Student: How does a small protein hold on to a site that mixes strand backbone, which needs hydrogen-bond partners, with greasy helix surfaces and scattered charges? The target is a bacterial ribulose-phosphate 3-epimerase, and the binder is a 78-residue minibinder.

Target sequence: MLSADFGHLERDTRMVDASAAEWVHIDVMDGVFVPNISFGFPVLKAIRKATAKFLDVHLMIVSPEKYVARFAEAGADLVTFHLEATDDPAGCVALIRRAGAKAGVSIKPATPVEALREVLPLVDLVLVMSVEPGFGGQSFIPGSLEKIAQLRAMAREMGLETIIEVDGGISARNAGAVYGAGADVLVAGSSVFGAEDPQAEVVKMLNA

Starting binder: RKMILSLNDLMKVLEEFAETAPGMSEEERERMIDFIIIIFQMIFGRQSQSKIEQMKEILLAGLSGEQIFLRMFEVALQ

Here is the predicted structure of the unmutated complex.
């Protein structure tokens, strides 16, 4: 198959730039919701200065209502909080929108799609975790395909055009199935960064 | 359809590069440096040739993954 050599690199880069380069996915971790710590407000502000791209910020933190507005103010274009992290998801959405950002909600693998029913009309996006959040090196959880399909069906039943994003263990082998189940946006990880030709890997996943 | 890349995964690549680079041949190291710059540009967009050369110097300096990240980021901000 076609490799990403000189001329092909430019074509492949333009294709990836049209989709992947428009968003930068950023995982924020507080060491409490997940046993890892990453990226706080100063780093996000610096990233915002470095790029005009859409900043897709995923908050793996407890009590997100305390922080969602600050992340939007720091430069996030989309602020996604975990359903499991708050008793008031509607309130979190309202704070995010008042701060000028798009709102997303995420669920862990064990959280059923039905738990999203009340918040679903309020958000722009749902992030379905297909691995446990906060841990690297995990394989895609096969039951996630059914959850993605259930979520797409629920959104359609309610007349919604919710964006479905999926993160965790996605590779060229399963990307087609994940898109086919109803996902719009895939977060690529080790399969791309471990590939000999990461641009070709992204193209392969998009066409699967 | 859309595929997006995680900044956190770039950090992991930089950390692994910093740990393994001393044991790489010059050719292997150059290939990894080119790879990292491609990944960086996939996330942040194309960089000028001058910035790319600065980033290559940073990657060759024997720094930790965190130091590499911060310095490449500073170059991108210029």
């Amino acid at each position: 198959m076609l490799s990403a050599d000189f001329g092909h690199l430019e074509r492949d880069t333009r294709m990836v730039d049209a989709s992947a380069a428009e968003w930068v996915h950023i995982d924020v971790m507080d060491g409490v919701f997940v046993p890892n710590i990453s990226f706080g407000f100063p780093v996000l502000k610096a990233i915002r200065k470095a790029t005009a791209k859409f900043l897709d910020v995923h908050l793996m933190i407890v009590s997100p209502e305390k922080y969602v507005a600050r992340f939007a103010e720091a430069g996030a274009d989309l602020v996604t909080f975990h359903l499991e992290a708050t008793d008031d998801p509607a309130g979190c959405v309202a704070l995010i929108r008042r701060a000028g950002a798009k709102a997303g909600v995420s669920i862990k693998p064990a959280t059923p799609v039905e738990a999203l029913r009340e918040v679903l009309p309020l958000v722009d996006l749902v992030l379905v975790m297909s691995v446990e959040p906060g841990f690297g090196g995990q394989s895609f959880i096969p039951g996630s395909l059914e959850k993605i399909a259930q979520l797409r069906a629920m959104a359609r039943e309610m007349g919604l055009e919710t964006i479905i994003e999926v993160d965790g263990g996605i590779s060229a082998r399963n990307a087609g199935a994940v898109y086919g189940a109803g996902a719009d946006v895939l977060v690529a990880g080790s399969s791309v960064f471990g590939a000999e030709d990461p641009q070709a890997e992204v193209v392969k996943m998009l066409n699967a | 359809r859309k595929m997006i890349l995680s900044l956190n995964d770039l950090m992991k690549v930089l950390e692994e590069f910093a740990e393994t680079a001393p044991g790489m041949s010059e050719e292997e190291r150059e290939r990894m440096i080119d790879f990292i710059i491609i990944i960086f540009q996939m996330i942040f967009g194309r960089q000028s040739q001058s910035k790319i050369e600065q980033m290559k110097e940073i990657l060759l300096a024997g720094l930790s993954g965190e130091q590499i990240f911060l310095r490449m980021f500073e170059v991108a901000l210029q």

Tutor: The binder lays its N-terminal strand between target strands and rests its helices against the surrounding surface. All the structures and binding outcomes here are predictions, with no measurements behind them. We compare each design with the reference, the best one so far.

Student: What's I4A likely to do to binding?

Tutor: Likely enhance it greatly. In the binder's strand, alanine gives up isoleucine's contacts with target H25 and V185 but keeps W23, V187 and the backbone hydrogen bonds to L186 and A188. Binder L5 and S6 gain backbone bonds to target W23 and A188, respectively. The smaller side chain probably lets the strand settle and pair more fully. This design becomes the reference.

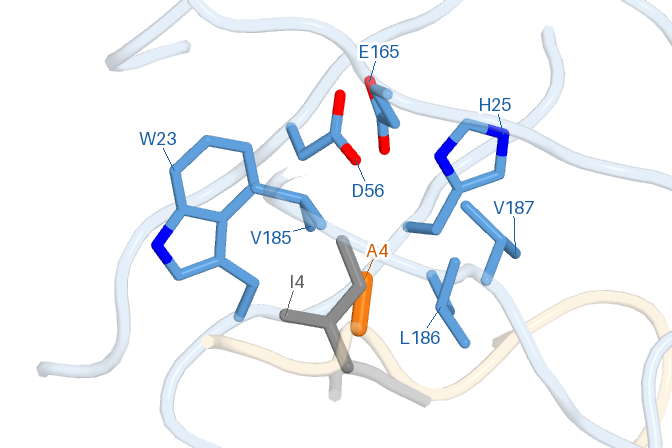
I4A near target W23, H25 and V187, with the old side chain gray, the new one orange and target residues blue. Here and below, any dashes link polar atoms that lie close in one sampled model; only those that persist from model to model count as bonds in the text.

Student: Good or bad for binding: R46N?

Tutor: Neither, by prediction. The binder's loop arginine has no steady partner in the reference, while asparagine meets target M15. Binder K2 also gains a salt bridge, and M3 a backbone bond, to target E22. These additions bring no clear benefit, so the reference stays.

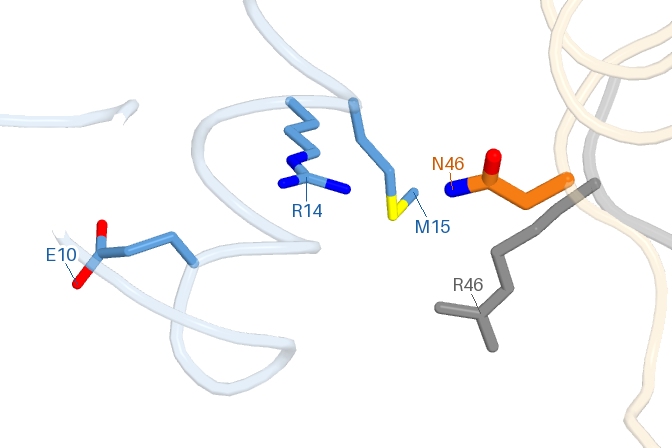
R46N with target E10, R14 and M15.

Student: Does L7K+R46M lose or gain affinity relative to the reference?

Tutor: It loses a great deal of predicted affinity. Binder L7, in the first helix, lies against target I26, F39 and I47. Lysine keeps the backbone bond to target H25, but of that hydrophobic group it retains only F39. Binder M46 merely grazes target M15. A charge in a greasy recess is the likelier culprit, though the pair doesn't isolate it.

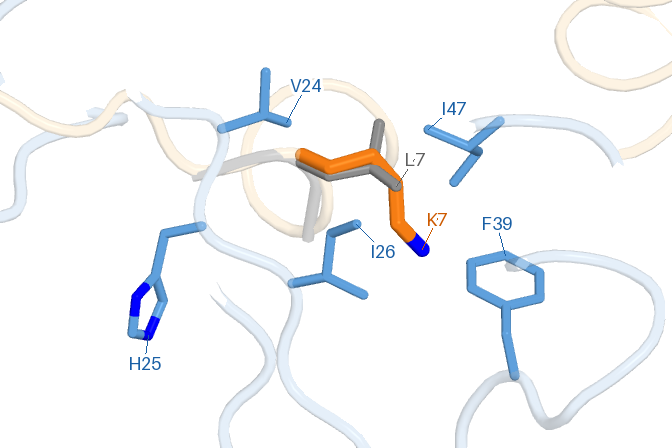
L7K with target I26, F39 and I47.

Student: Is M42R+F73H harmful or helpful to the complex?

Tutor: Harmful, as modelled. In the binder's second helix, R42 trades target P198 and Q199 for contact with V16, a hydrogen bond to S19 and a salt bridge to E22. In its fourth helix, H73 bonds to the backbone of target A46 but loses I47. Binder R1 also lets go of target L206. The new polar bonds may not repay the lost packing and the cost of shedding water.

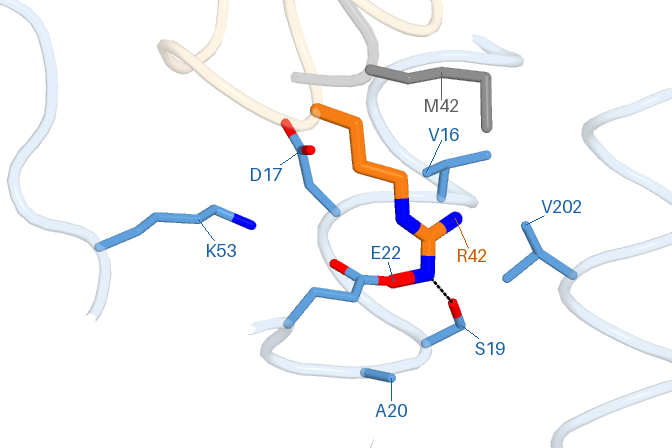
M42R with target V16, S19, E22 and K53.

Student: What's R1L+M42F likely to do to binding?

Tutor: Likely diminish it sharply. At the binder's tip, leucine still touches target Y179 but loses arginine's hydrogen bonds to the backbone of L206 and A208. Binder F42 meets target V16 and V202 instead of P198 and Q199, and its backbone bond to K53 is gone. Either replacement could be responsible, and neither is kept.

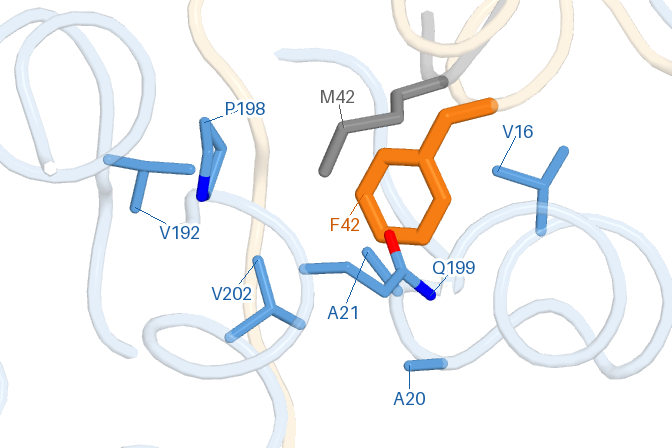
M42F with target V16, P198, Q199 and V202.

Student: Good or bad for binding: L10K+F73M?

Tutor: Neither good nor bad in the predictions. Binder K10, in the first helix, leans on target F193, which leucine only brushes, while binder I43 loses that ring. Binder M73 covers target A46, I47 and A50 as phenylalanine does, suggesting that this patch doesn't require an aromatic partner. The reference stands.

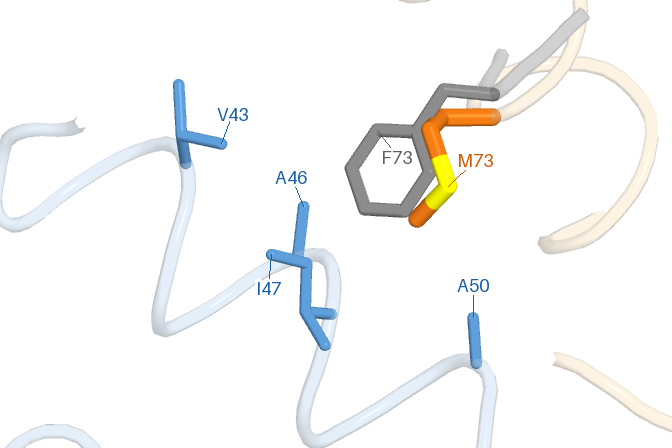
F73M with target A46, I47 and A50.

Student: Does L10F+I43F lose or gain affinity?

Tutor: It gains predicted affinity. Binder F10 makes fuller contact with target F193 than leucine does. In the second helix, binder F43 keeps target V24 and F193 and adds a backbone hydrogen bond to T51. Larger rings plausibly fill the space around F193 better, although I can't divide the credit. Both replacements join I4A in the reference.

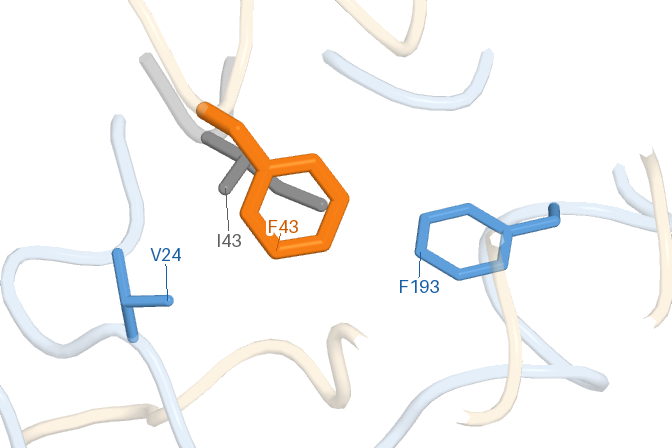
I43F with target V24 and F193.

Student: Is F35K+F73L harmful or helpful to the complex?

Tutor: Helpful, as computed. In the second helix, binder K35 stays against target P198 and exchanges ring packing on F193 for hydrogen bonds to the backbone of F193 and A195. Carbonyls at a helix end are natural partners for lysine's ammonium group. Binder L73 keeps only target A46, but binder F44 picks up target I47, and binder L5 and I38 gain target F193 and Q199. Either replacement may contribute, and both enter the reference.

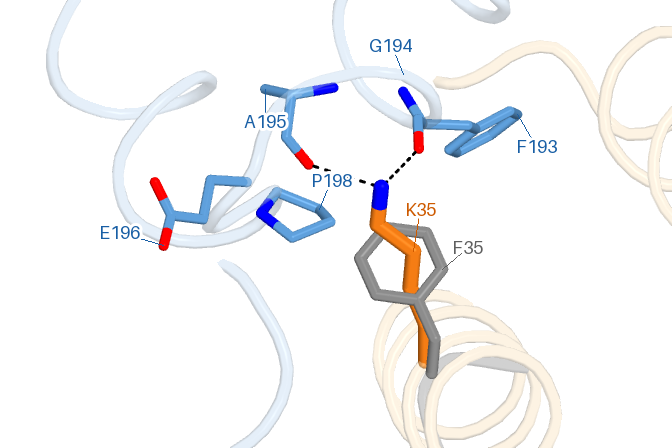
F35K with target F193, A195 and P198.

Student: What's K12E+R71N likely to do to binding?

Tutor: Likely nothing. Binder position 12, in the first helix, only skims target G136 with either charge, and position 71, in the fourth, has no lasting target contact before or after. Both seem peripheral, and the reference is unchanged.

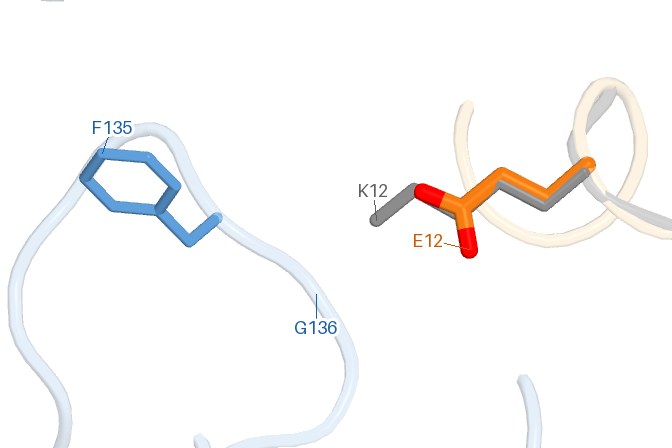
K12E with target F135 and G136.

Student: Good or bad for binding: N8H+F43H?

Tutor: Expected to be neither. In the first helix, binder H8 stays beside target D27 but loses asparagine's bond to its backbone and swaps F39 for M29. Binder H43 preserves phenylalanine's contacts with target V24, F193 and T51, so a more polar ring seems tolerated. The reference keeps N8 and F43.

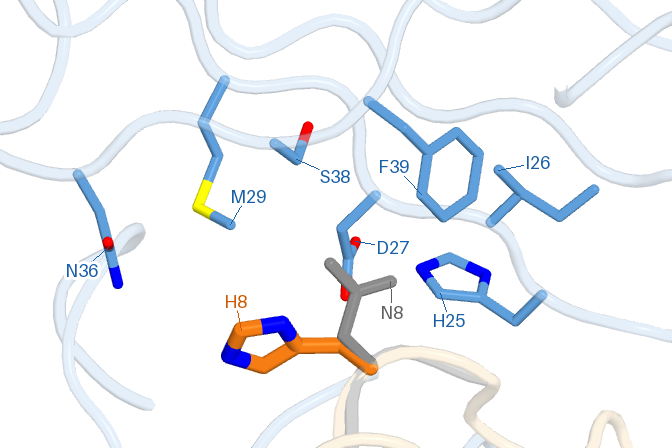
N8H with target D27, M29 and F39.

Student: Does L7V+L77I lose or gain affinity against the reference?

Tutor: Neither gain nor loss is predicted. Binder V7 no longer reaches target I47 but holds I26 and F39. Unlike lysine, it keeps this spot hydrophobic, which may explain the tolerance. Near the binder's C-terminus, I77 meets target A46, K49 and A50 just as leucine does. Neither is carried forward.

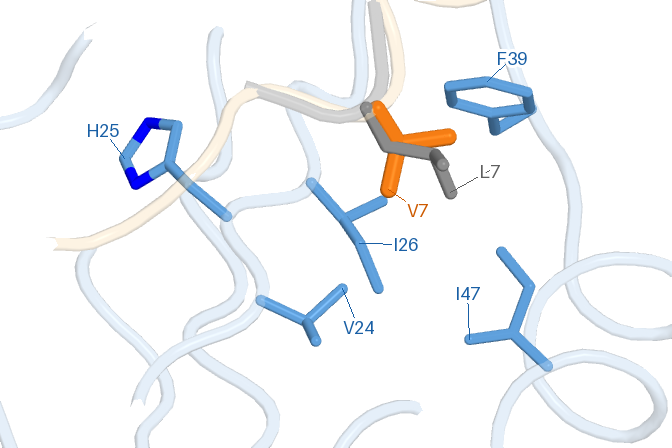
L7V with target I26, F39 and I47.

Student: Is A4Q+K35F harmful or helpful to the complex?

Tutor: Predicted to be harmful. Binder Q4 forms hydrogen bonds with target H25, D56 and E165, yet binder M3 and L5 lose their backbone bonds to target W23. As with isoleucine, bulk here seems to cost strand pairing. However, binder F35 also forfeits lysine's bonds to target F193 and A195, so glutamine can't take all the blame.

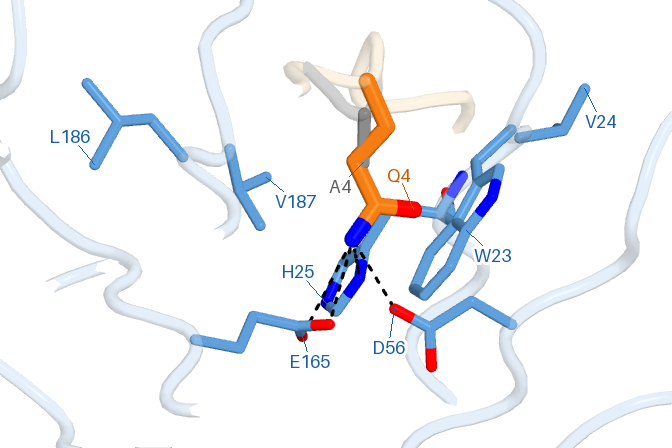
A4Q with target W23, H25, D56 and E165.

Student: What's N8K likely to do to binding?

Tutor: Likely nothing much. Binder K8 touches target D27 without a salt bridge, and loses both the bond to its backbone and the contact with F39. Binder L7 also slips from target I26 and I47. The contacts don't explain why this costs so little, but it cautions against blaming lost packing alone for the L7K+R46M result. The reference stays.

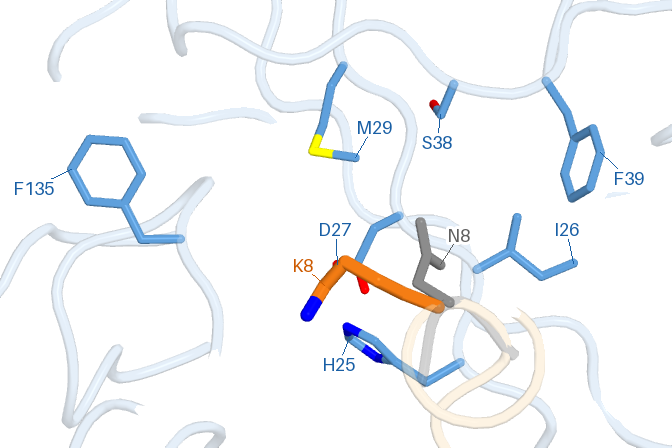
N8K with target I26, D27 and F39.

Student: Good or bad for binding: L70M+L77I?

Tutor: Neither, as modelled. In the fourth helix, binder M70 rests on target V43, which leucine hardly reaches, and binder I77 again keeps target A46, K49 and A50. The added contact brings no evident advantage, so neither is adopted.

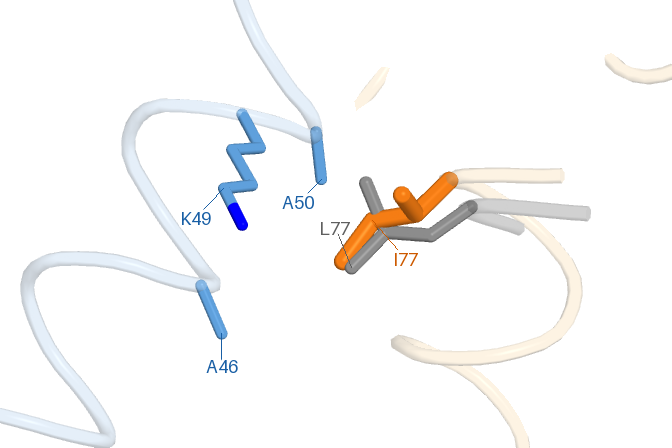
L77I with target A46, K49 and A50.

Student: Does R1H+N8L lose or gain affinity?

Tutor: Predicted affinity stays about level. Binder H1 keeps target Y179 and the bond to the L206 backbone, though not the one to A208. Leucine's side chain can make neither bond, which may matter in R1L+M42F. Binder L8 touches target D27 and M29 without asparagine's hydrogen bond, again suggesting that bond is dispensable. The reference holds.

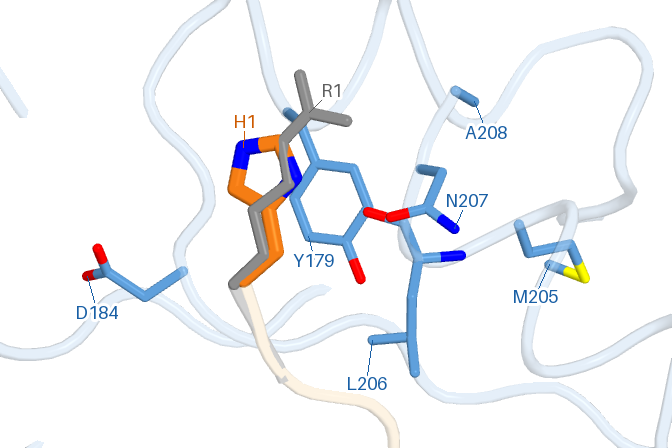
R1H with target Y179, L206 and A208.

Student: Which design comes out best overall?

Tutor: The one carrying I4A+L10F+F35K+I43F+F73L. It is predicted to bind far better than the start, and its interface is modelled with confidence.

Its sequence: RKMALSLNDFMKVLEEFAETAPGMSEEERERMIDKIIIIFQMFFGRQSQSKIEQMKEILLAGLSGEQIFLRMLEVALQ

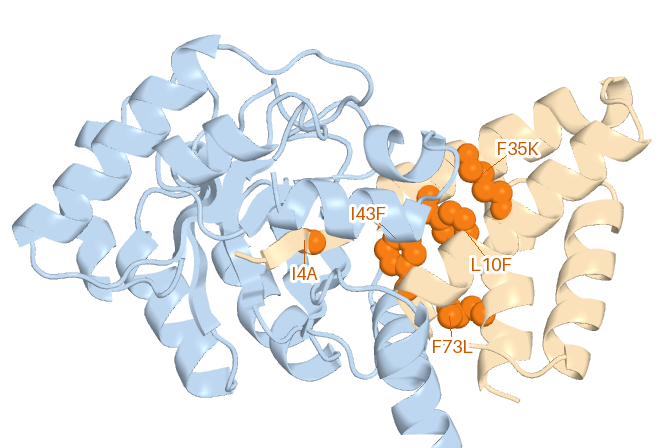
The whole final complex, with the target pale blue, the binder pale orange and side chains that differ from the start as orange spheres.

Student: So what does this target want from a binder?

Tutor: The predictions favor a well-paired strand at binder positions 2 to 6, running between target E22 to H25 and D184 to A188. Alanine at binder position 4 is the only gain traced to a single replacement.

The other preferences come from paired replacements and are less certain. They favor a hydrophobic side chain at binder position 7, facing target I26 and F39, and rings at 10 and 43 around target F193. They also favor hydrogen-bond donors at binder positions 1 and 35 for the target's backbone, methionine at 42, and nonpolar side chains at 73 and 77 by target A46. Binder positions 8, 12 and 71 look permissive.

The predictions argue against bulk at binder position 4, lysine at 7, leucine at 1, and arginine or phenylalanine at 42, and against adding side-chain contacts at the expense of backbone pairing.